Point mutations in a two-helix minibinder against a photolyase/cryptochrome alpha/beta domain protein from Acinetobacter

The target is a photolyase/cryptochrome alpha/beta domain-containing protein from Acinetobacter, of which the sequence below may be a single domain. Photolyases use light to repair damaged DNA, and the related cryptochromes often act as light receptors.

Target sequence: MLSSARFGVCMRFGLILGDQLHHQLATLKVLDRTKDVILMAEVFEEATYVTHHPQKIALIFSAMRHFAKQLKAEGWRVRYHVFQSDSPIRTQLDFVQVQQQRLSAKELVITHCGEYRLQQQIENHWSQQLQLPVQCLDDDRFFFVAQFSSDNGPVDTKCYVWNIFIEKCVSRLAI

The binder is a minibinder of 65 residues, built mainly from two helices, here called helix 1 and helix 2.

Starting binder sequence: GSFLEELKEIEREFDEEMYRMLREFRKRNGKDDKEFERLKRNFKHQRPTMRFFFKVLKEDERENQ

Co-folded model of the target and the binder:
């Protein structure tokens, strides 16, 4: 009957997003694979949800599943949400809320994401919405890119180049 | 084969686009080396993730043959 909260801070969540699939990710460097839990969820971002690109989504989800398998093989505890069109889990926040109710983590750790709107929600709102401290990690001396493109172009050049890459994979590989 | 050559071409084009954006950034913003280095750091994560996607695509292609 004892909750994990009675024994102090031991377990943290690490949320890994679909454009963060590499082992030098700051979240993976900070967390302890023997104590902490990795979260990954197949969800659509709200900004792109309306204009489905099934091949693009399938590619991203396939890569996420493969990365989760690798993390598990390396000894990480991974909680993974598989996309379901009728699921009440619609956002990354929804998935974290469900896992927090089940596991009662002491903190959520996330590497700074490339999408401006999501990053603003994480930094300004998630801690209150989750009732959970949220630590956003810069990847070494990494900063927001939004200032470069805020007036005359894409808000986040990381997302722009990434989207071009995904489109080329879909269009040229017949997947 | 053709599949692997398409992956190499996509990787080359990704690199070209990334370097093109770095060059345009420096032209627009002059000699702000701090902001230029920040943009370069943003790209360092996209490349290893792209390579991971290629590994997944190669594995999926092999399993379907």

The target site combines helical and loop residues. Its helices contribute a largely nonpolar surface, including Leu59, Ile60, Ala63, Phe67, Val161, Trp162, Ile164 and Phe165, with the basic residues Lys168 and Arg172 nearby. Its loops contribute Gly18 to His22 and Gln24, the acidic run Asp138 to Asp140, and Leu173 and Ile175. The starting binder has no confidently predicted placement on this surface. Both the structures and the effects on binding described here are computed, and none has been tested at the bench. Each candidate is compared with the baseline, the best design found up to that point.

The first candidate carries the mutation phenylalanine 43 to tyrosine, in helix 2 of the binder. In terms of binding the target, this mutation presumably makes the binder inferior to the baseline, which stays unchanged. Tyrosine keeps the aromatic ring and adds a polar hydroxyl group. Neither version is placed with confidence, so no contact can be said to explain the result.

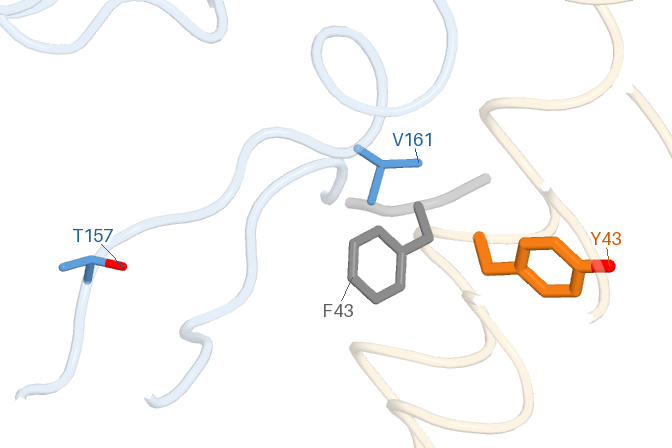
Phenylalanine 43 to tyrosine, with the old side chain in gray, the new one in orange and target residues Thr157 and Val161 in blue. Only one of the repeated predictions is pictured each time, with dashes for its possible hydrogen bonds; the text goes by what most predictions agree on, which may be fewer bonds.

The next candidate replaces methionine 50 with glutamate, also in helix 2. Carrying this mutation, the binder is predicted to bind worse than the baseline, and it is not carried forward. The change exchanges a flexible nonpolar side chain for a negatively charged one. Again there is no reliable placement before or after, and the contacts leave the result unexplained.

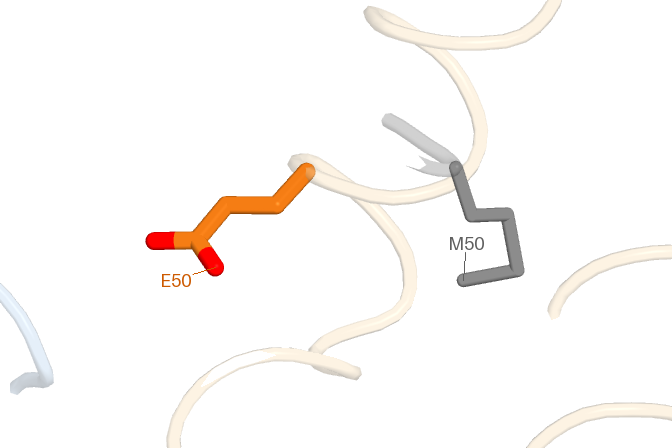
Methionine 50 to glutamate, with the old binder laid onto the new pose and no target residue close enough to be drawn.

Binding is then evaluated for glutamate 9 to arginine, in helix 1, which is predicted to hurt binding. The starting design therefore remains the baseline. The mutation reverses the charge at this position. Since neither side chain has a dependable predicted position, whether the new charge meets an unfavorable partner on the target cannot be judged.

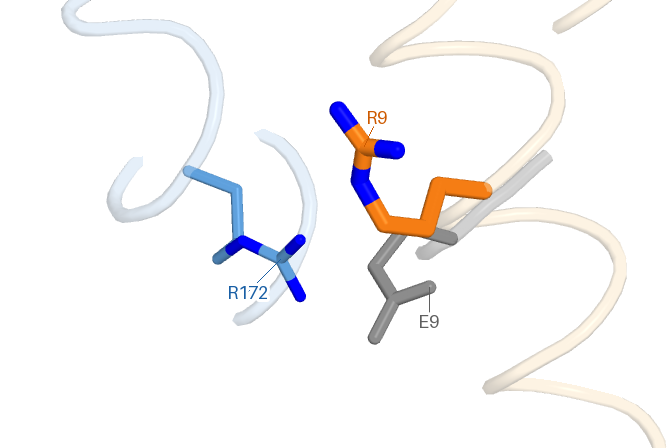
Glutamate 9 to arginine, with target residue Arg172.

The fourth candidate combines two helix 2 mutations, arginine 41 to tryptophan and proline 48 to methionine. In terms of binding the target, the pair presumably makes the binder far superior to the baseline, and it becomes the new baseline. A confident placement now appears. Trp41 lies against the target's Asp139 and Phe142, while Met48 rests against His22 and Gln24. The broad aromatic ring and the flexible nonpolar chain plausibly add contact area, but the two mutations are tested together and their shares cannot be separated.

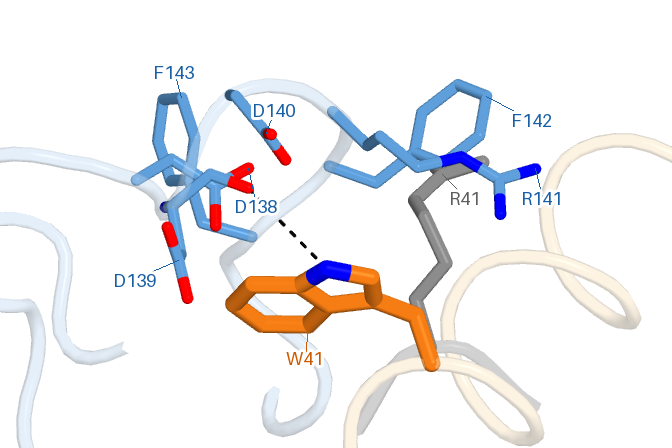
Arginine 41 to tryptophan, with target residues Asp138, Asp139, Asp140, Arg141, Phe142 and Phe143.

The following candidate carries glutamate 6 to alanine and isoleucine 10 to glutamine, both in helix 1. Carrying these mutations, the binder is predicted to bind far worse than the baseline, which is kept. In the baseline, Glu6 forms a salt bridge with the target's Arg172 and touches Leu173, while Ile10 lies against Phe165, Lys168, Cys169, Arg172 and Leu173. The confident placement disappears with the double change. Losing a charge partner and a nonpolar side chain together is a likely reason, though neither loss is isolated.

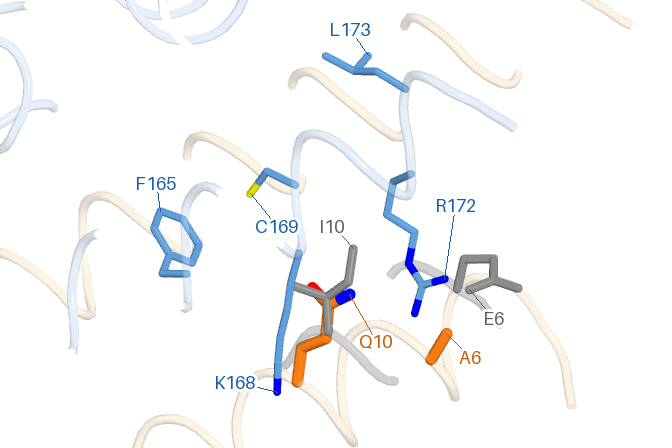
Glutamate 6 to alanine and isoleucine 10 to glutamine, with target residues Phe165, Lys168, Cys169, Arg172 and Leu173.

Binding is next evaluated for methionine 48 to glutamate, in helix 2, which is predicted to hurt binding severely. The baseline retains methionine. Met48 contacts His22 and Gln24 of the target, whereas Glu48 keeps only the contact with His22. The charged side chain probably suits this loop contact less well than the nonpolar one, although the loss of one neighbor seems small beside so large a predicted effect.

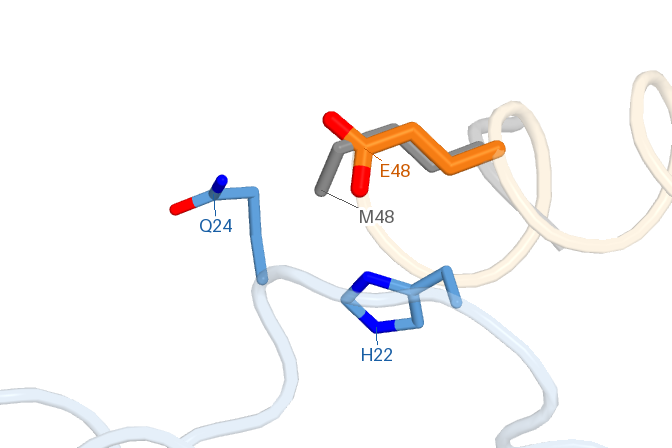
Methionine 48 to glutamate, with target residues His22 and Gln24.

Another candidate changes asparagine 42 to methionine, in helix 2. In terms of binding the target, this mutation presumably makes the binder on par with the baseline, and it is not adopted. Asn42 lies against the target's Lys158. Met42 leaves that residue and makes only slight contact with His112, Cys113 and Gly114. One modest set of contacts seems to be exchanged for another, which fits the absence of a clear effect.

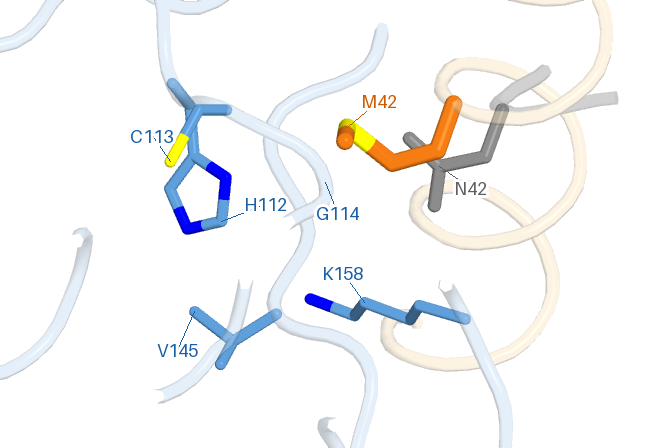
Asparagine 42 to methionine, with target residues His112, Cys113, Gly114, Val145 and Lys158.

The next mutation is phenylalanine 53 to serine, in helix 2. Carrying it, the binder is predicted to bind far worse than the baseline, so phenylalanine stays. Phe53 is surrounded by Leu21, Leu59, Ile60, Ala63, Trp162, Phe165 and Ile166 of the target, a markedly nonpolar setting. With serine the confident placement is lost. A small polar side chain presumably cannot replace the aromatic ring in filling this region.

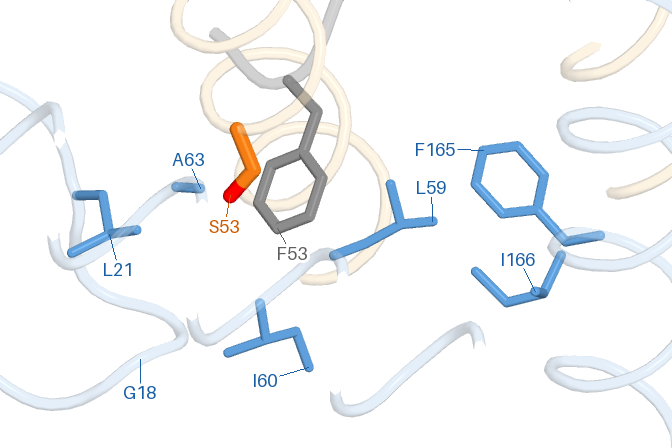
Phenylalanine 53 to serine, with target residues Gly18, Leu21, Leu59, Ile60, Ala63, Phe165 and Ile166.

Two helix 2 mutations follow together, leucine 39 to histidine and phenylalanine 52 to tyrosine. Binding is evaluated for the pair, which is predicted to hurt binding, and the baseline does not change. Leu39 has only slight contact with Val145 and Thr157, and His39 has none that is steady. Phe52 contacts Leu21, Ala63, His66 and Phe67. Tyr52 keeps the last two and adds side-chain hydrogen bonds to their backbone and to Gln70, but it gives up Leu21 and Ala63. The new hydrogen bonds evidently do not rescue the pair in the prediction, and which mutation does the harm is unresolved.

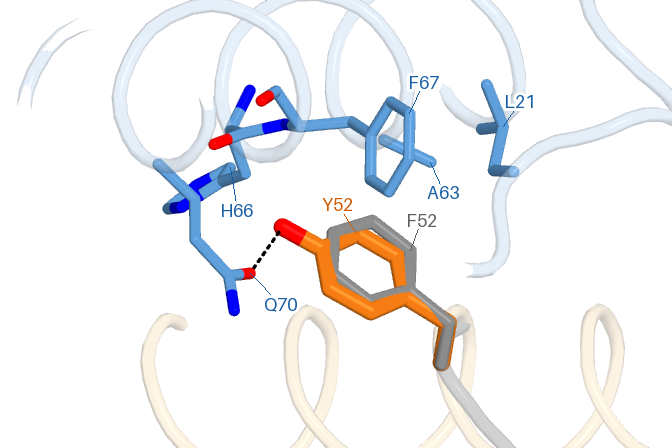
Phenylalanine 52 to tyrosine, with target residues Leu21, Ala63, His66, Phe67 and Gln70.

The candidate after that carries leucine 7 to isoleucine, in helix 1. In terms of binding the target, this mutation presumably leaves the binder on par with the baseline, which is retained. Both side chains lie against the target's Leu173. They are nonpolar and equal in size, which probably accounts for the similar result, even though a few contacts made by Ile10, Glu13 and Leu57 disappear.

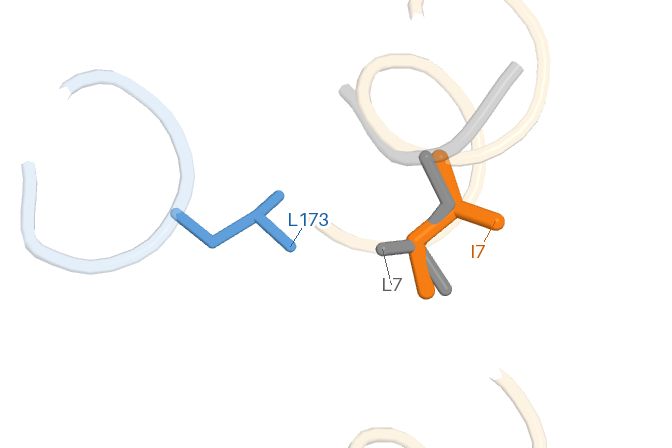
Leucine 7 to isoleucine, with target residue Leu173.

Position 53 is then revisited with phenylalanine to leucine. Carrying this mutation, the binder is predicted to bind worse than the baseline, and phenylalanine is kept again. Leu53 retains contact with the target's Leu59 and Phe165 but loses Leu21, Ile60, Ala63, Trp162 and Ile166. The salt bridge between Glu6 and Arg172 is also lost. Leucine is nonpolar but smaller than phenylalanine and not aromatic, so it probably fills the region incompletely. The predicted loss is less severe than with serine.

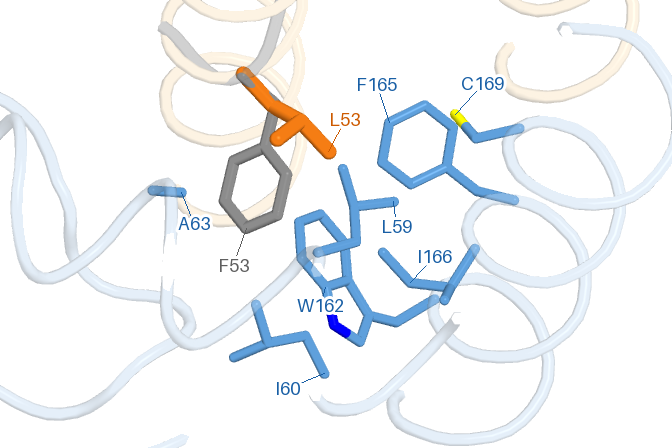
Phenylalanine 53 to leucine, with target residues Leu59, Ile60, Ala63, Trp162, Phe165, Ile166 and Cys169.

Binding is evaluated next for glutamate 6 to methionine in helix 1 together with threonine 49 to isoleucine in helix 2, a pair predicted to hurt binding severely. The baseline stands. The pair removes Glu6, with its salt bridge to Arg172, and Thr49, whose side chain hydrogen-bonds to the backbone of Asp19 and Leu21 and also touches Trp162. No confident placement remains. Isoleucine cannot form the side-chain hydrogen bonds of threonine, and methionine has no charge to offer Arg172, but the two effects are not separated.

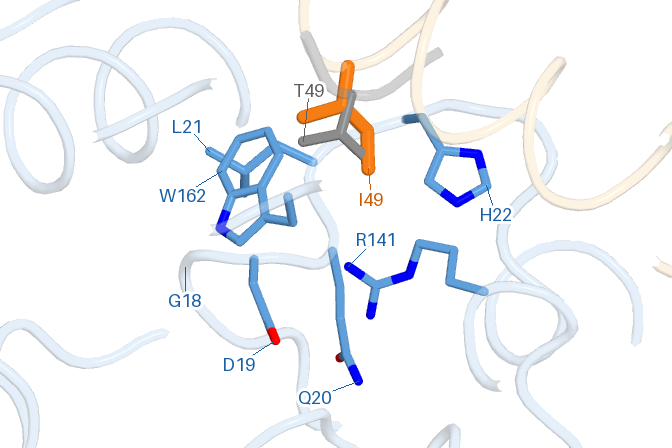
Threonine 49 to isoleucine, with target residues Gly18, Asp19, Gln20, Leu21, His22, Arg141 and Trp162.

A further candidate changes arginine 38 to aspartate, in helix 2. In terms of binding the target, this mutation presumably makes the binder inferior to the baseline, and arginine remains. Arg38 makes only slight contact with Phe143 and Val145, while Asp38 lies against Arg141. That new neighbor is basic and should suit aspartate, so the contacts do not explain the result. Repulsion from the nearby acidic run, Asp138 to Asp140, is one possible cause.

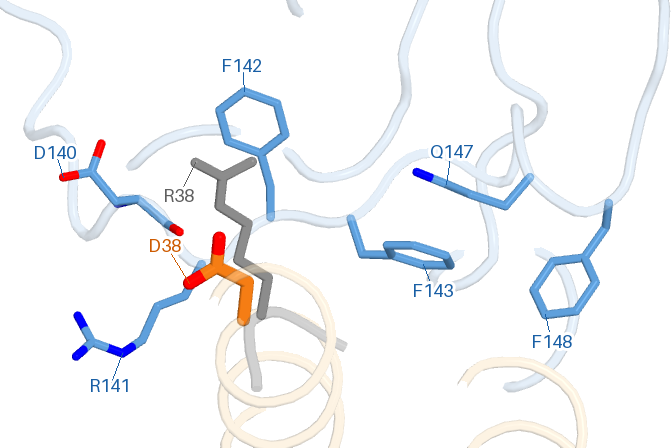
Arginine 38 to aspartate, with target residues Asp140, Arg141, Phe142, Phe143, Gln147 and Phe148.

The next mutation is phenylalanine 14 to isoleucine, in helix 1. Carrying it, the binder is predicted to bind better than the baseline, and isoleucine 14 is carried forward. Phe14 contacts Val161 and Phe165 of the target. Ile14 keeps Phe165, leaves Val161 and gains Ile164 and Lys168. Nearby, Glu17 now hydrogen-bonds to Tyr160 and Met18 reaches Val161. The smaller nonpolar side chain may allow this rearrangement, which also costs contacts from Ile10 and Leu57.

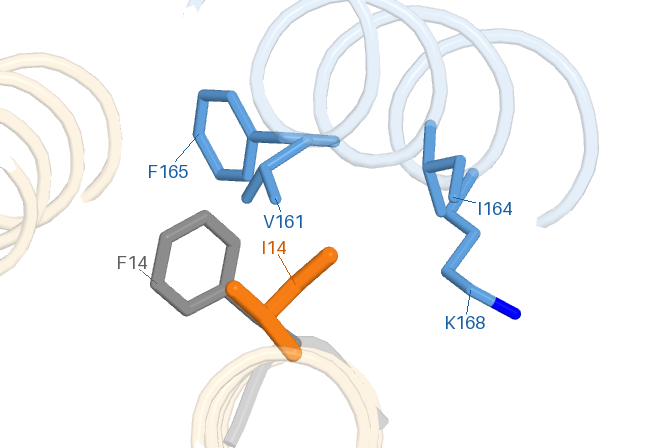
Phenylalanine 14 to isoleucine, with target residues Val161, Ile164, Phe165 and Lys168.

Against this new baseline, binding is evaluated for phenylalanine 52 to lysine, in helix 2, which is predicted to hurt binding severely. Phenylalanine is therefore kept. Phe52 lies among Leu21, Ala63, His66, Phe67 and Gln70 of the target, and lysine leaves no confident placement. A positively charged side chain is probably a poor substitute for an aromatic one in this mostly nonpolar setting.

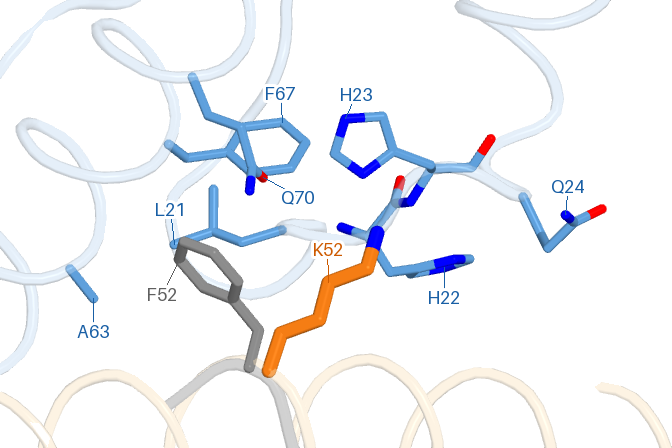
Phenylalanine 52 to lysine, with the variant laid onto the earlier design's pose and target residues Leu21, His22, His23, Gln24, Ala63, Phe67 and Gln70.

Another candidate pairs glutamate 35 to glycine with aspartate 60 to glycine, both in helix 2. In terms of binding the target, the pair presumably makes the binder superior to the baseline, and both glycines are carried forward. Glu35 has only slight contact with Phe143, and Asp60 with Ser62 and His66; the glycines make no steady contact. Elsewhere, Arg38 gains a salt bridge with Asp140, while Ile14 loses Lys168 and Phe43 loses Thr157. Removing two negative charges may help, but the contacts do not settle this or show which mutation matters.

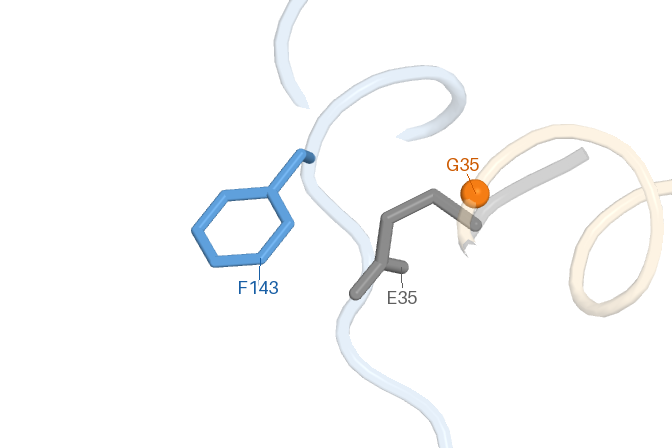
Glutamate 35 to glycine, with target residue Phe143.

The following candidate carries phenylalanine 3 to tyrosine in helix 1 and valine 56 to alanine in helix 2. Carrying both, the binder is predicted to bind far worse than the baseline, which is unchanged. Tyr3 still lies against the target's Leu173, and Ala56 still touches Ala63 and His66. Contacts are lost elsewhere, including the hydrogen bond from the Arg38 side chain to the backbone of Asp139. Alanine's smaller size may weaken the fit, but the contacts do not account for the scale of the predicted loss.

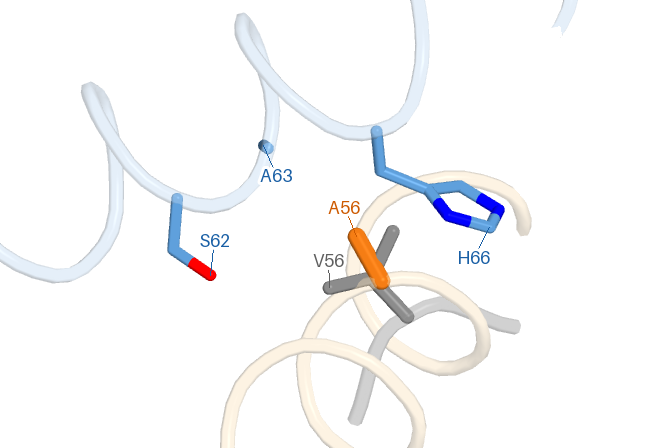
Valine 56 to alanine, with target residues Ser62, Ala63 and His66.

Binding is also evaluated for asparagine 42 to arginine with methionine 50 to isoleucine, both in helix 2, a pair predicted to hurt binding. The baseline remains as it is. Asn42 now hydrogen-bonds to the target's Asp140, whereas Arg42 gives up that bond and lies against Cys159. Ile50 keeps methionine's contacts with Trp162 and Phe165. The lost hydrogen bond may contribute, as may the loss of Glu17 and Met21 contacts with Tyr160, but the pair does not isolate a cause.

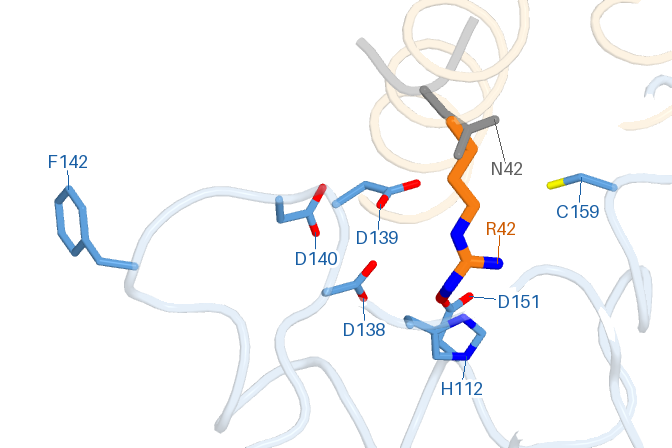
Asparagine 42 to arginine, with target residues His112, Asp138, Asp139, Asp140, Phe142, Asp151 and Cys159.

The best design overall is the baseline that carries isoleucine 14, glycine 35, tryptophan 41, methionine 48 and glycine 60. It is predicted to bind far better than the starting binder, and its placement on the target is confident.

Best binder sequence: GSFLEELKEIEREIDEEMYRMLREFRKRNGKDDKGFERLKWNFKHQRMTMRFFFKVLKEGERENQ

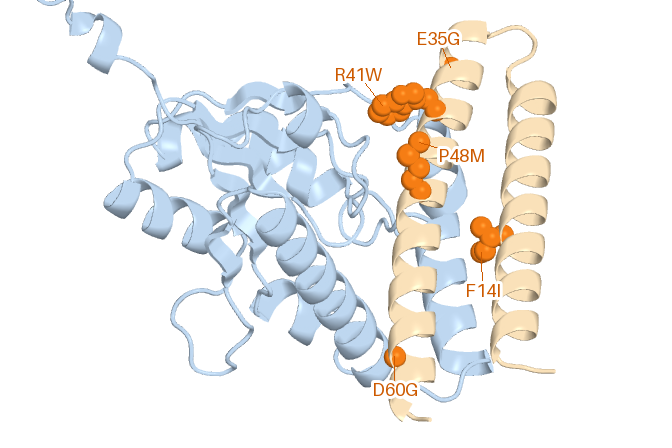
The whole complex, with the target in pale blue, the binder in pale orange and the side chains that differ from the start as orange spheres.

Taken together, the predictions favor a binder whose second helix presents large nonpolar side chains to the target. Position 53 is the clearest case: phenylalanine fits among Leu21, Leu59, Ile60, Ala63, Trp162, Phe165 and Ile166, leucine is predicted to be worse and serine far worse. Position 52 also favors phenylalanine. Lysine there is strongly disfavored, while the case against tyrosine is weaker because it is tested only alongside a change at position 39. At position 48, facing His22 and Gln24, methionine is favored over glutamate. Tryptophan 41 belongs to a strongly favorable pair, but its own share is unknown.

Helix 1 appears to need a nonpolar face with acidic residues beside it. Isoleucine is preferred to phenylalanine at position 14, and leucine and isoleucine serve about equally at position 7, against Leu173. Glutamate 6, facing Arg172, and isoleucine 10 look valuable, as does threonine 49 in helix 2 with its hydrogen bonds to the loop at Asp19 and Leu21. The evidence for these three comes only from paired mutations. Near the acidic run Asp138 to Asp140, arginine 38 is favored over aspartate. Asparagine 42 tolerates methionine, while arginine is disfavored only in combination with a change at position 50.

The predictions therefore advise against placing charged or small polar side chains in the nonpolar center of the site, and against giving up the acidic partner of Arg172 or the threonine at the loop without separate tests. Added hydrogen bonds are no guarantee of improvement, as the tyrosine 52 pair shows, and retained contacts are no guarantee of safety, as the pair containing alanine 56 shows.